# Side-chain changes in a nanobody against an HPr family phosphocarrier protein

The target was an HPr family phosphocarrier protein from Atopobiaceae.

Target sequence: MAEKSFQYMVTDAAGLHARPASDLSKFAKSLGSKVTLVKGDKRVDAKSVLMIMAAGVSQGNTVTFEVSGDDAEREAAELEEFCKQNL

Starting nanobody, numbered sequentially along the chain: QVQLVESGGGVVQPGRSLRLSCAASGSISSIISMGWYRQAPGKQRELVASILSRTGFTNYADSVKGRFTISRDNSKNTMYLQMNSLKPEDTAVYYCYAASLSYGLDGSLKVYKYWGQGTQVTVSS

The two are predicted to dock like this:
């Protein structure tokens, strides 16, 4: 079981609410790995739109994504690219 | 390595359409995303549209939503940007972009970024 993490500063004006949260959860669901979104002391399942929004991420906040699974290295790189283009 | 070649730019009147093409060659199986950026004189390069390989998920800049459509033809390894209802503010050099995932010399998985040469789109009466 591999683990890979990266940080990302959210640039979307809505932060991780509404459409950005929905888009993130859909993309994360396409991954076989477990994906955890970390903001401060909150750790939430990035495959759940409700949990993403509960993390309270606003524009300009930096979050950590933790990707755990057999293909974590590849899937973390794909998730980071998703973030750069959509969040 | 990935090579990108754009075509389809030109001069058109407002309200008309153009279709840009971006042919990809080389290590194309490693591409994880492709997209179009544009740069007008005196402005920063901005994302216009993108498409992700894993899901086909597309994203558009607000200024082009409903007018532009990004698509891929995997049999020809070509990405397209259909630009309808063109406006003078769409005038820019349009660049094809690809992000590729491959192993570096140290054995770690790395993202490599590739750009086309650019194709000019001018919308003027």
């Amino acid at each position: 079981m591999a683990e890979k993490s990266f940080q990302y500063m959210v640039t979307d004006a809505a932060g991780l609410h509404a459409r950005p949260a929905s888009d993130l959860s859909k993309f994360a669901k396409s991954l076989g790995s477990k994906v955890t979104l970390v903001k401060g002391d909150k750790r939430v399942d990035a495959k759940s739109v409700l949990m993403i929004m509960a993390a309270g991420v606003s524009q300009g906040n930096t979050v950590t994504f933790e990707v755990s699974g057999d293909d974590a290295e590849r899937e973390a790189a794909e998730l980071e690219e998703f973030c750069k283009q959509n969040l | 390595q990935v090579q990108l070649v754009e075509s389809g730019g030109g001069v058109v009147q407002p309200g008309r359409s153009l279709r840009l093409s971006c042919a990809a060659s080389g290590s194309i199986s490693s591409i994880i995303s492709m997209g179009w950026y544009r740069q007008a004189p005196g402005k920063q390069r901005e994302l216009v549209a993108s498409i992700l390989s894993r899901t086909g998920f597309t994203n558009y800049a607000d200024s082009v939503k409903g007018r532009f459509t990004i698509s891929r033809d995997n049999s020809k390894n070509t990405m397209y940007l259909q630009m309808n209802s063109l406006k003078p503010e769409d005038t820019a050099v349009y660049y094809c972009y690809a992000a590729s995932l491959s192993y570096g010399l140290d054995g770690s998985l790395k993202v490599y970024k590739y750009w086309g040469q650019g194709t000019q789109v001018t919308v003027s009466s």

All structures and outcomes described here were computed from predicted interfaces rather than measured.

## S50V/Y103S

In the starting binder, the first parent, S50 in CDR2 hydrogen-bonded to target Q85, while Y103 in CDR3 only grazed target E73. When S50V/Y103S was introduced, predicted affinity fell sharply. No reliable binding pose emerged. Valine lacks the hydroxyl of serine, so losing the bond to Q85 was a plausible cause, although the two changes were not separated.

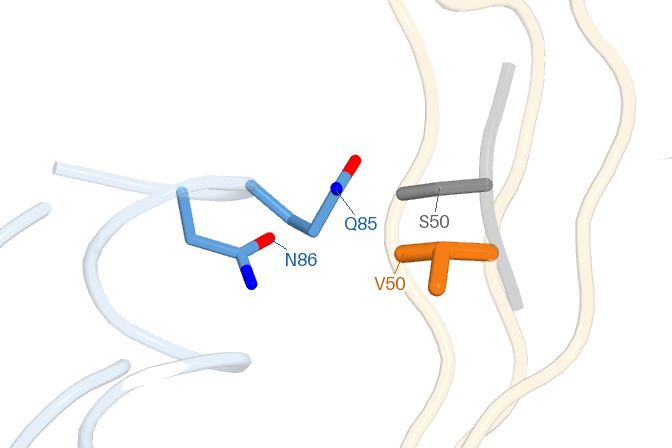
S50V beside target Q85 and N86, with the old side chain in gray, the new one in orange and target residues in blue. Throughout, dashed lines are the polar contacts of just the one model drawn; the text counts only contacts that most of the models share.

## L52R/R54I

Binder L52 in CDR2 lay against target F27 and F82. Nearby, binder R54 contacted target F27, S30 and L31, hydrogen-bonded to the S30 backbone and formed salt bridges with E75 and E78. In the prediction, the L52R/R54I mutant looked like a large step backward. It could not be placed with confidence, probably because the pair put a charge against an aromatic patch while removing the one that complemented two glutamates.

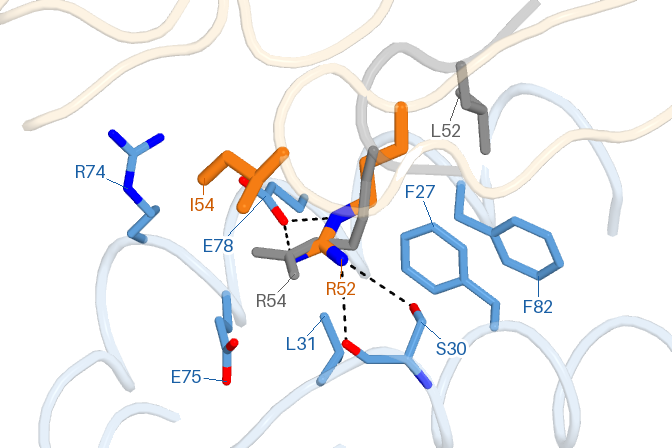
L52R/R54I with target F27, S30, L31, E75, E78 and F82.

## N59S

Binder N59 in CDR2 hydrogen-bonded to the backbone of target Q85 and rested on N86. For N59S, predicted binding persisted essentially unchanged, and the parent was retained. The serine bonded to target N86 instead, and binder Y97 lost its hydrogen bond to target E81. A smaller polar residue appeared to be an adequate substitute.

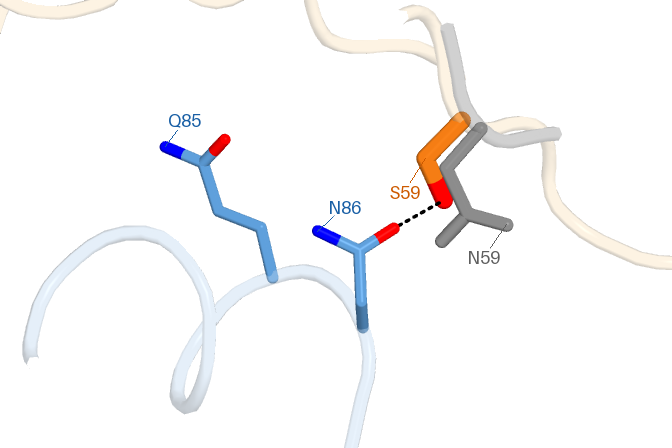
N59S beside target Q85 and N86.

## I32V/S108G

Binder I32 in CDR1 packed against target E78 and E81, whereas S108 in CDR3 scarcely reached target E73. Putting I32V/S108G into the binder greatly lowered its expected affinity. The complex had no well-defined arrangement. Valine offers less packing surface and glycine can loosen a loop, so either change might have been responsible.

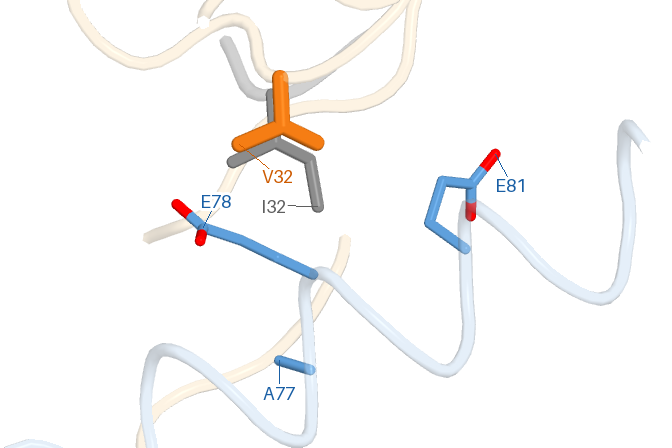
I32V with target A77, E78 and E81.

## I32H/L109K

This design again replaced binder I32, which lay on target E78 and E81, together with L109 in CDR3, which contacted target E73 and R74 and bonded to E73 through its own backbone. The I32H/L109K mutant was predicted to be a major setback. No dependable pose was found. Both changes put polar groups in place of aliphatic packing, and the lysine may also have been repelled by target R74.

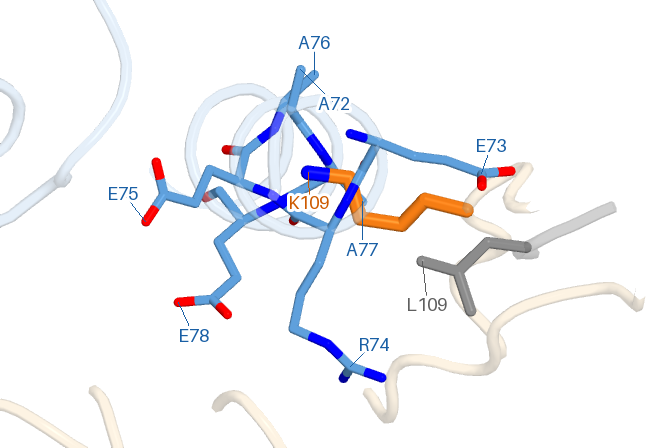
L109K laid onto the parent's pose, with target residues A72 to E78.

## Y97I/L101W

In CDR3, binder Y97 hydrogen-bonded to target E81, and L101 lay against target R74 and A77. With Y97I/L101W, modelled binding improved, and this design became the parent.

I97 made no consistent target contact, and W101 packed against target R74. Binder S33 gained packing on target E81, while binder N59 and A99 lost theirs on target N86 and E81, respectively. One like-charge approach disappeared (binder K65 to target R19) and another appeared (binder R54 to target R74). An indole can pair favorably with arginine, but neither change could be credited alone.

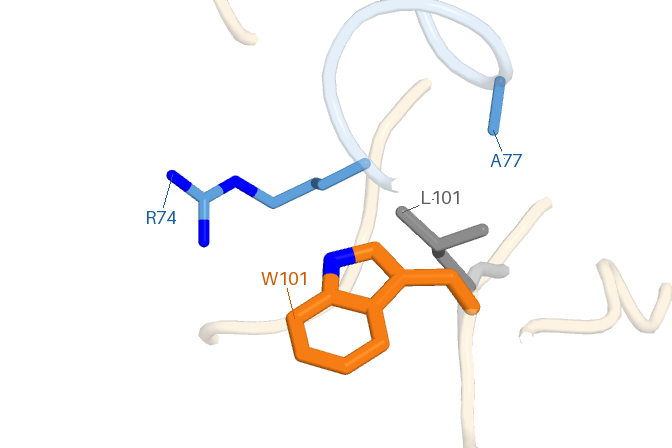
L101W beside target R74 and A77.

## W101Y

The newly installed binder W101 rested on target R74. When W101Y was introduced, predicted affinity held, and tryptophan stayed in the parent. Tyrosine contacted the same arginine, suggesting that either ring could serve in this background.

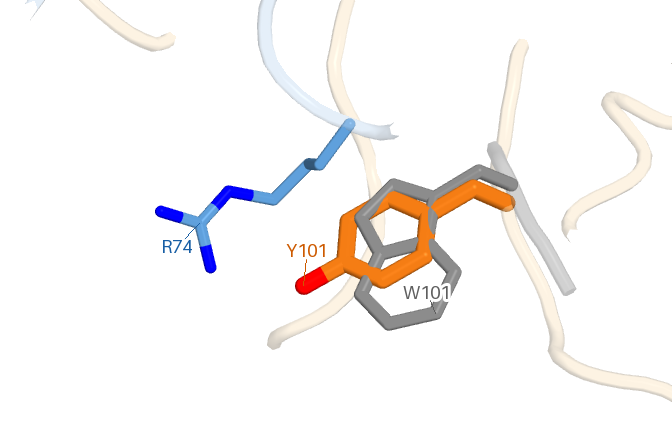
W101Y beside target R74.

## S33E/F57W

Binder S33 in CDR1 hydrogen-bonded to target E81 and Q85 and packed against E81, while F57 in CDR2 contacted target D23 and F82. The S33E/F57W mutant looked far poorer in the prediction. Its position on the target was unresolved. A glutamate beside target E81 would be expected to cause repulsion, and the larger ring at binder position 57 may have added crowding.

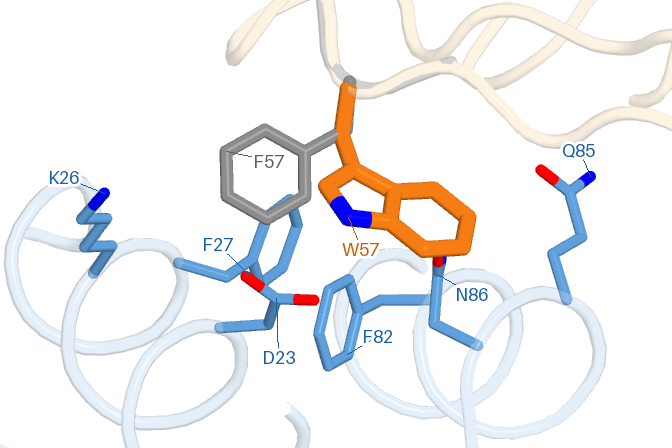
F57W laid onto the parent's pose, with target D23, K26, F27, F82, Q85 and N86.

## F57L

Here binder F57, lying against target D23 and F82, was changed alone. Relative to the parent, computed binding improved with F57L, which was carried forward. Leucine kept the contact with F82 and gave up D23. Binder I32 gained packing on target A77, and binder A99 regained it on target E81. The smaller hydrophobe may have let the nanobody settle more closely while withdrawing nonpolar surface from an aspartate.

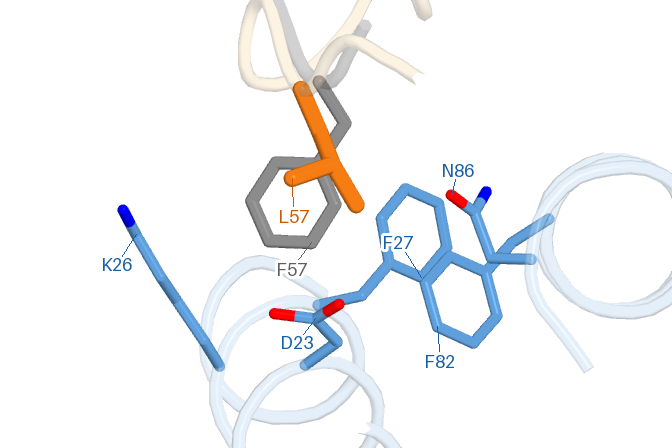
F57L with target D23, K26, F27, F82 and N86.

## I32H/Y103K

Binder I32 now contacted target A77, E78 and E81, while Y103 still only brushed target E73. Introducing I32H/Y103K reduced predicted affinity, and the pair was not kept. The nanobody adopted a different pose, with H32 against target F27 and E78 and K103 in a salt bridge with target D23. These contacts apparently did not compensate for the original fit. Every replacement of I32 had fared poorly, though always alongside a second change.

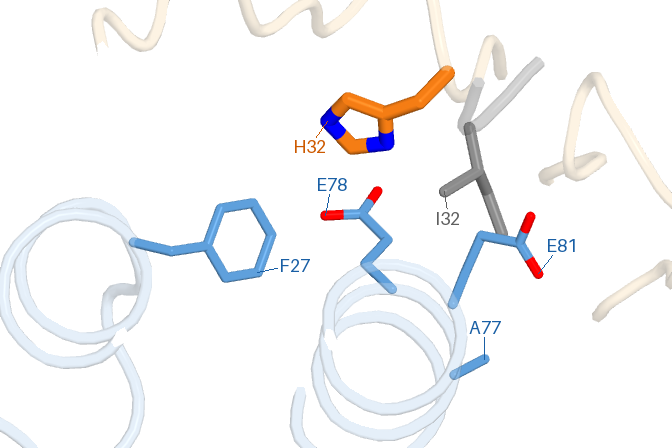
I32H with target F27, A77, E78 and E81.

## W101F

Binder W101 still packed against target R74. As modelled, the W101F mutant was a marked step backward, and the parent stood. The pose changed, placing F101 against target F27, F82, Q85 and N86. Because tyrosine had been tolerated earlier, a smaller ring alone seemed an insufficient explanation. The wholly nonpolar ring may instead have favored a competing arrangement on the target's aromatic patch.

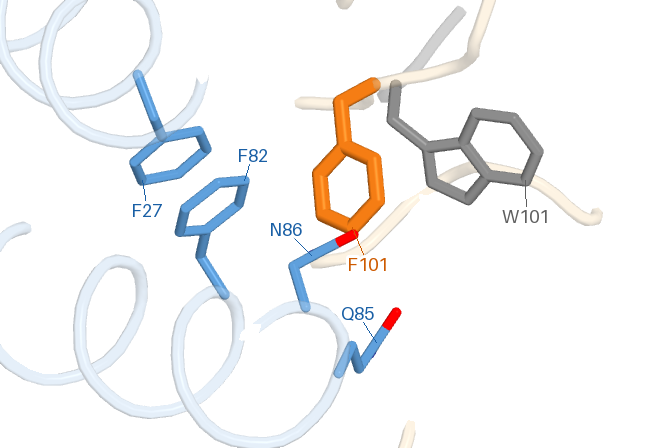
W101F with the old binder laid onto the new pose, showing target F27, F82, Q85 and N86.

## N59S/A99V

Binder N59 bonded to the backbone of target Q85, and A99 in CDR3 touched target E81. For N59S/A99V, predicted binding strengthened, making this the new parent. S59 kept the backbone bond and V99 remained on E81, so no new partner explained the gain. Valine may have filled the space more completely, consistent with the earlier neutrality of N59S, but that comparison came from a different parent.

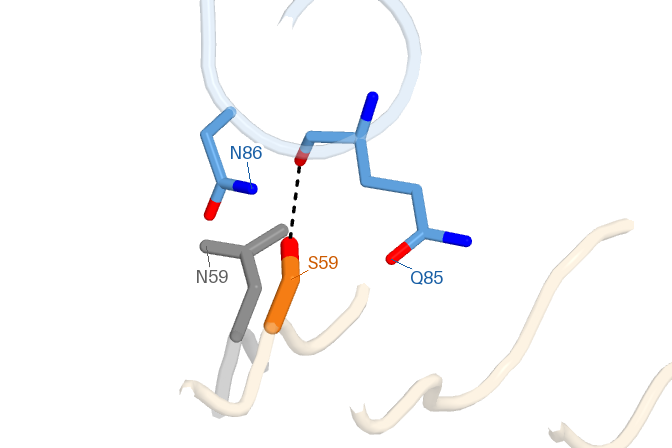
N59S beside target Q85 and N86.

## L52F/L109H

Binder L52 sat on target F27 and F82, and binder L109 packed against target E73 and R74, with a backbone hydrogen bond to E73. When L52F/L109H was put into the binder, expected affinity dropped steeply, and neither change was kept.

F52 spread across target F27, E81, F82 and Q85, while H109 hardly reached E73. Binder T55 and L57 gained packing on target S30 and F27, respectively, and binder S59 bonded to target N86. However, binder I32 lost target A77 and E81, and binder S33 lost its bond to E81. The larger ring may have levered CDR1 away, or the histidine may have released CDR3.

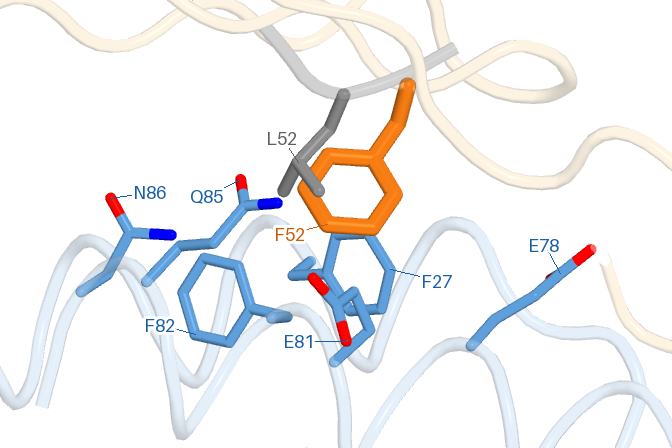
L52F with target F27, E78, E81, F82, Q85 and N86.

## R54M/S108R

Binder R54 retained its salt bridges to target E75 and E78 and its contacts with F27, S30 and L31, while binder S108 lay at the margin of target E73. The R54M/S108R mutant appeared much weaker in the prediction and was set aside. No credible pose was obtained. Methionine cannot form salt bridges, and an arginine added elsewhere did not compensate. Both designs lacking R54 thus pointed to its importance, although neither isolated it.

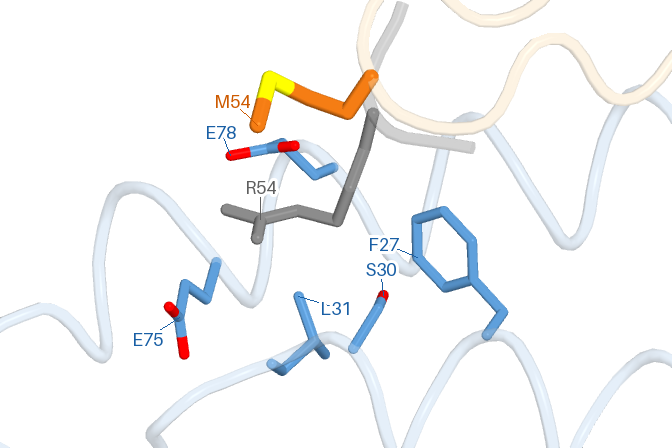
R54M laid onto the parent's pose, with target F27, S30, L31, E75 and E78.

## L109A

Binder L109, with its packing on target E73 and R74 and its backbone bond to E73, was next changed alone. With L109A, computed binding deteriorated relative to the parent, which was retained. Alanine still touched E73 but lost both the hydrogen bond and the R74 contact, suggesting that leucine helped hold this loop against the target helix when tryptophan occupied binder position 101.

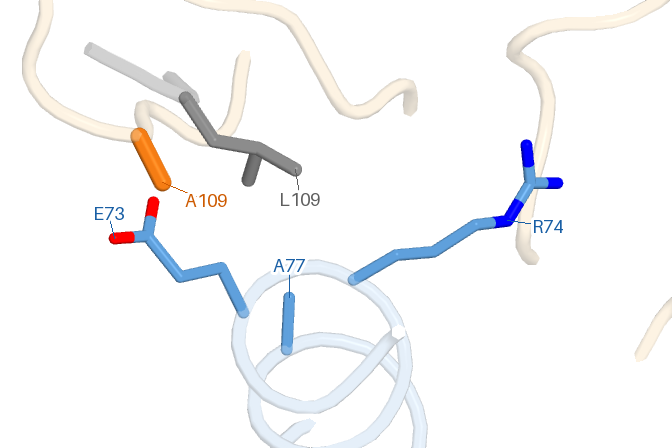
L109A with target E73, R74 and A77.

## W101F/L109A

In the parent, binder W101 and L109 both contacted target R74, and L109 also engaged target E73. When W101F and L109A were introduced together, predicted affinity rose, and both were kept.

F101 lay across target E73, R74 and A77, with A109 against E73. New hydrogen bonds joined the backbone of binder S29 to target R74 and binder Y103 to target E73. Binder L52 gained packing on target E81, although binder S33 lost its bond to target Q85. Each change had been unfavorable alone, W101F in an earlier parent, so their effects appeared to be coupled. Alanine may have opened room for the phenyl ring to lie along the helix.

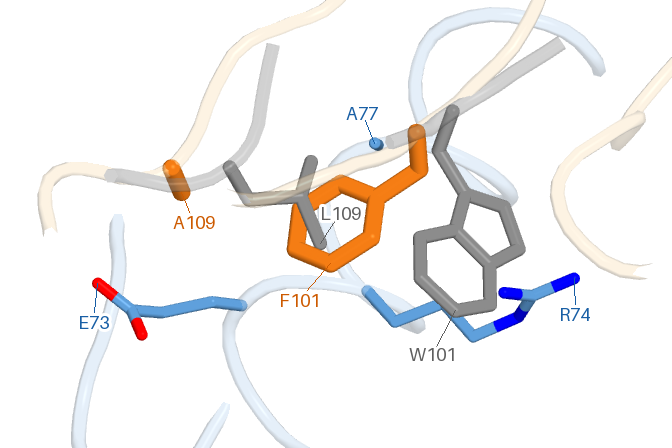
W101F/L109A with target E73, R74 and A77.

## F57L/N59S/Y97I/A99V/L101F/L109A

The best design carried these six changes from the start. It had a confidently modelled interface and was predicted to bind far better than the starting nanobody.

Final sequence: QVQLVESGGGVVQPGRSLRLSCAASGSISSIISMGWYRQAPGKQRELVASILSRTGLTSYADSVKGRFTISRDNSKNTMYLQMNSLKPEDTAVYYCIAVSFSYGLDGSAKVYKYWGQGTQVTVSS

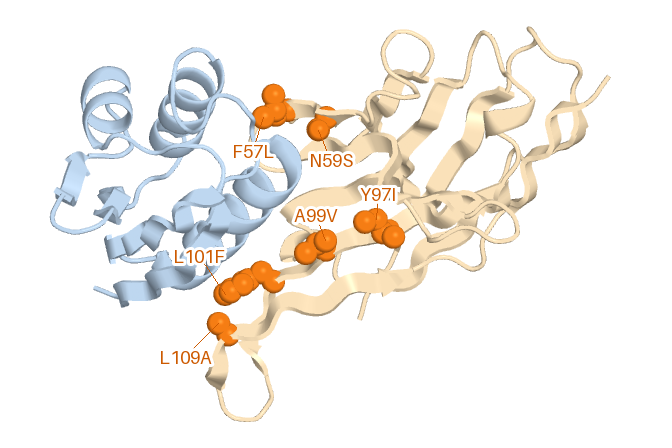
The whole final complex, with the target in pale blue, the binder in pale orange and side chains that differ from the start as orange spheres.

## What the target favored in a binder

The predictions favored moderately sized hydrophobes on this largely helical site: binder L52 on target F27 and F82, L57 on target F82, I32 along target A77, E78 and E81, and V99 on target E81. Around them, binder R54 supplied a positive charge for target E75 and E78, and small polar residues at binder positions 33, 50 and 59 hydrogen-bonded to target E81 or Q85. Support for positions 32, 33, 50, 52, 54 and 99 rested on contacts and paired changes only.

Near target E73, R74 and A77, the predictions favored an aromatic residue at binder position 101 matched to its partner at 109. Tryptophan or tyrosine served with leucine, while phenylalanine with alanine did best. They disfavored designs that removed R54, enlarged L52, replaced I32 or the S50 hydroxyl, or placed a charge at binder positions 33, 52 or 109, as well as those that made only one half of the W101F/L109A pair.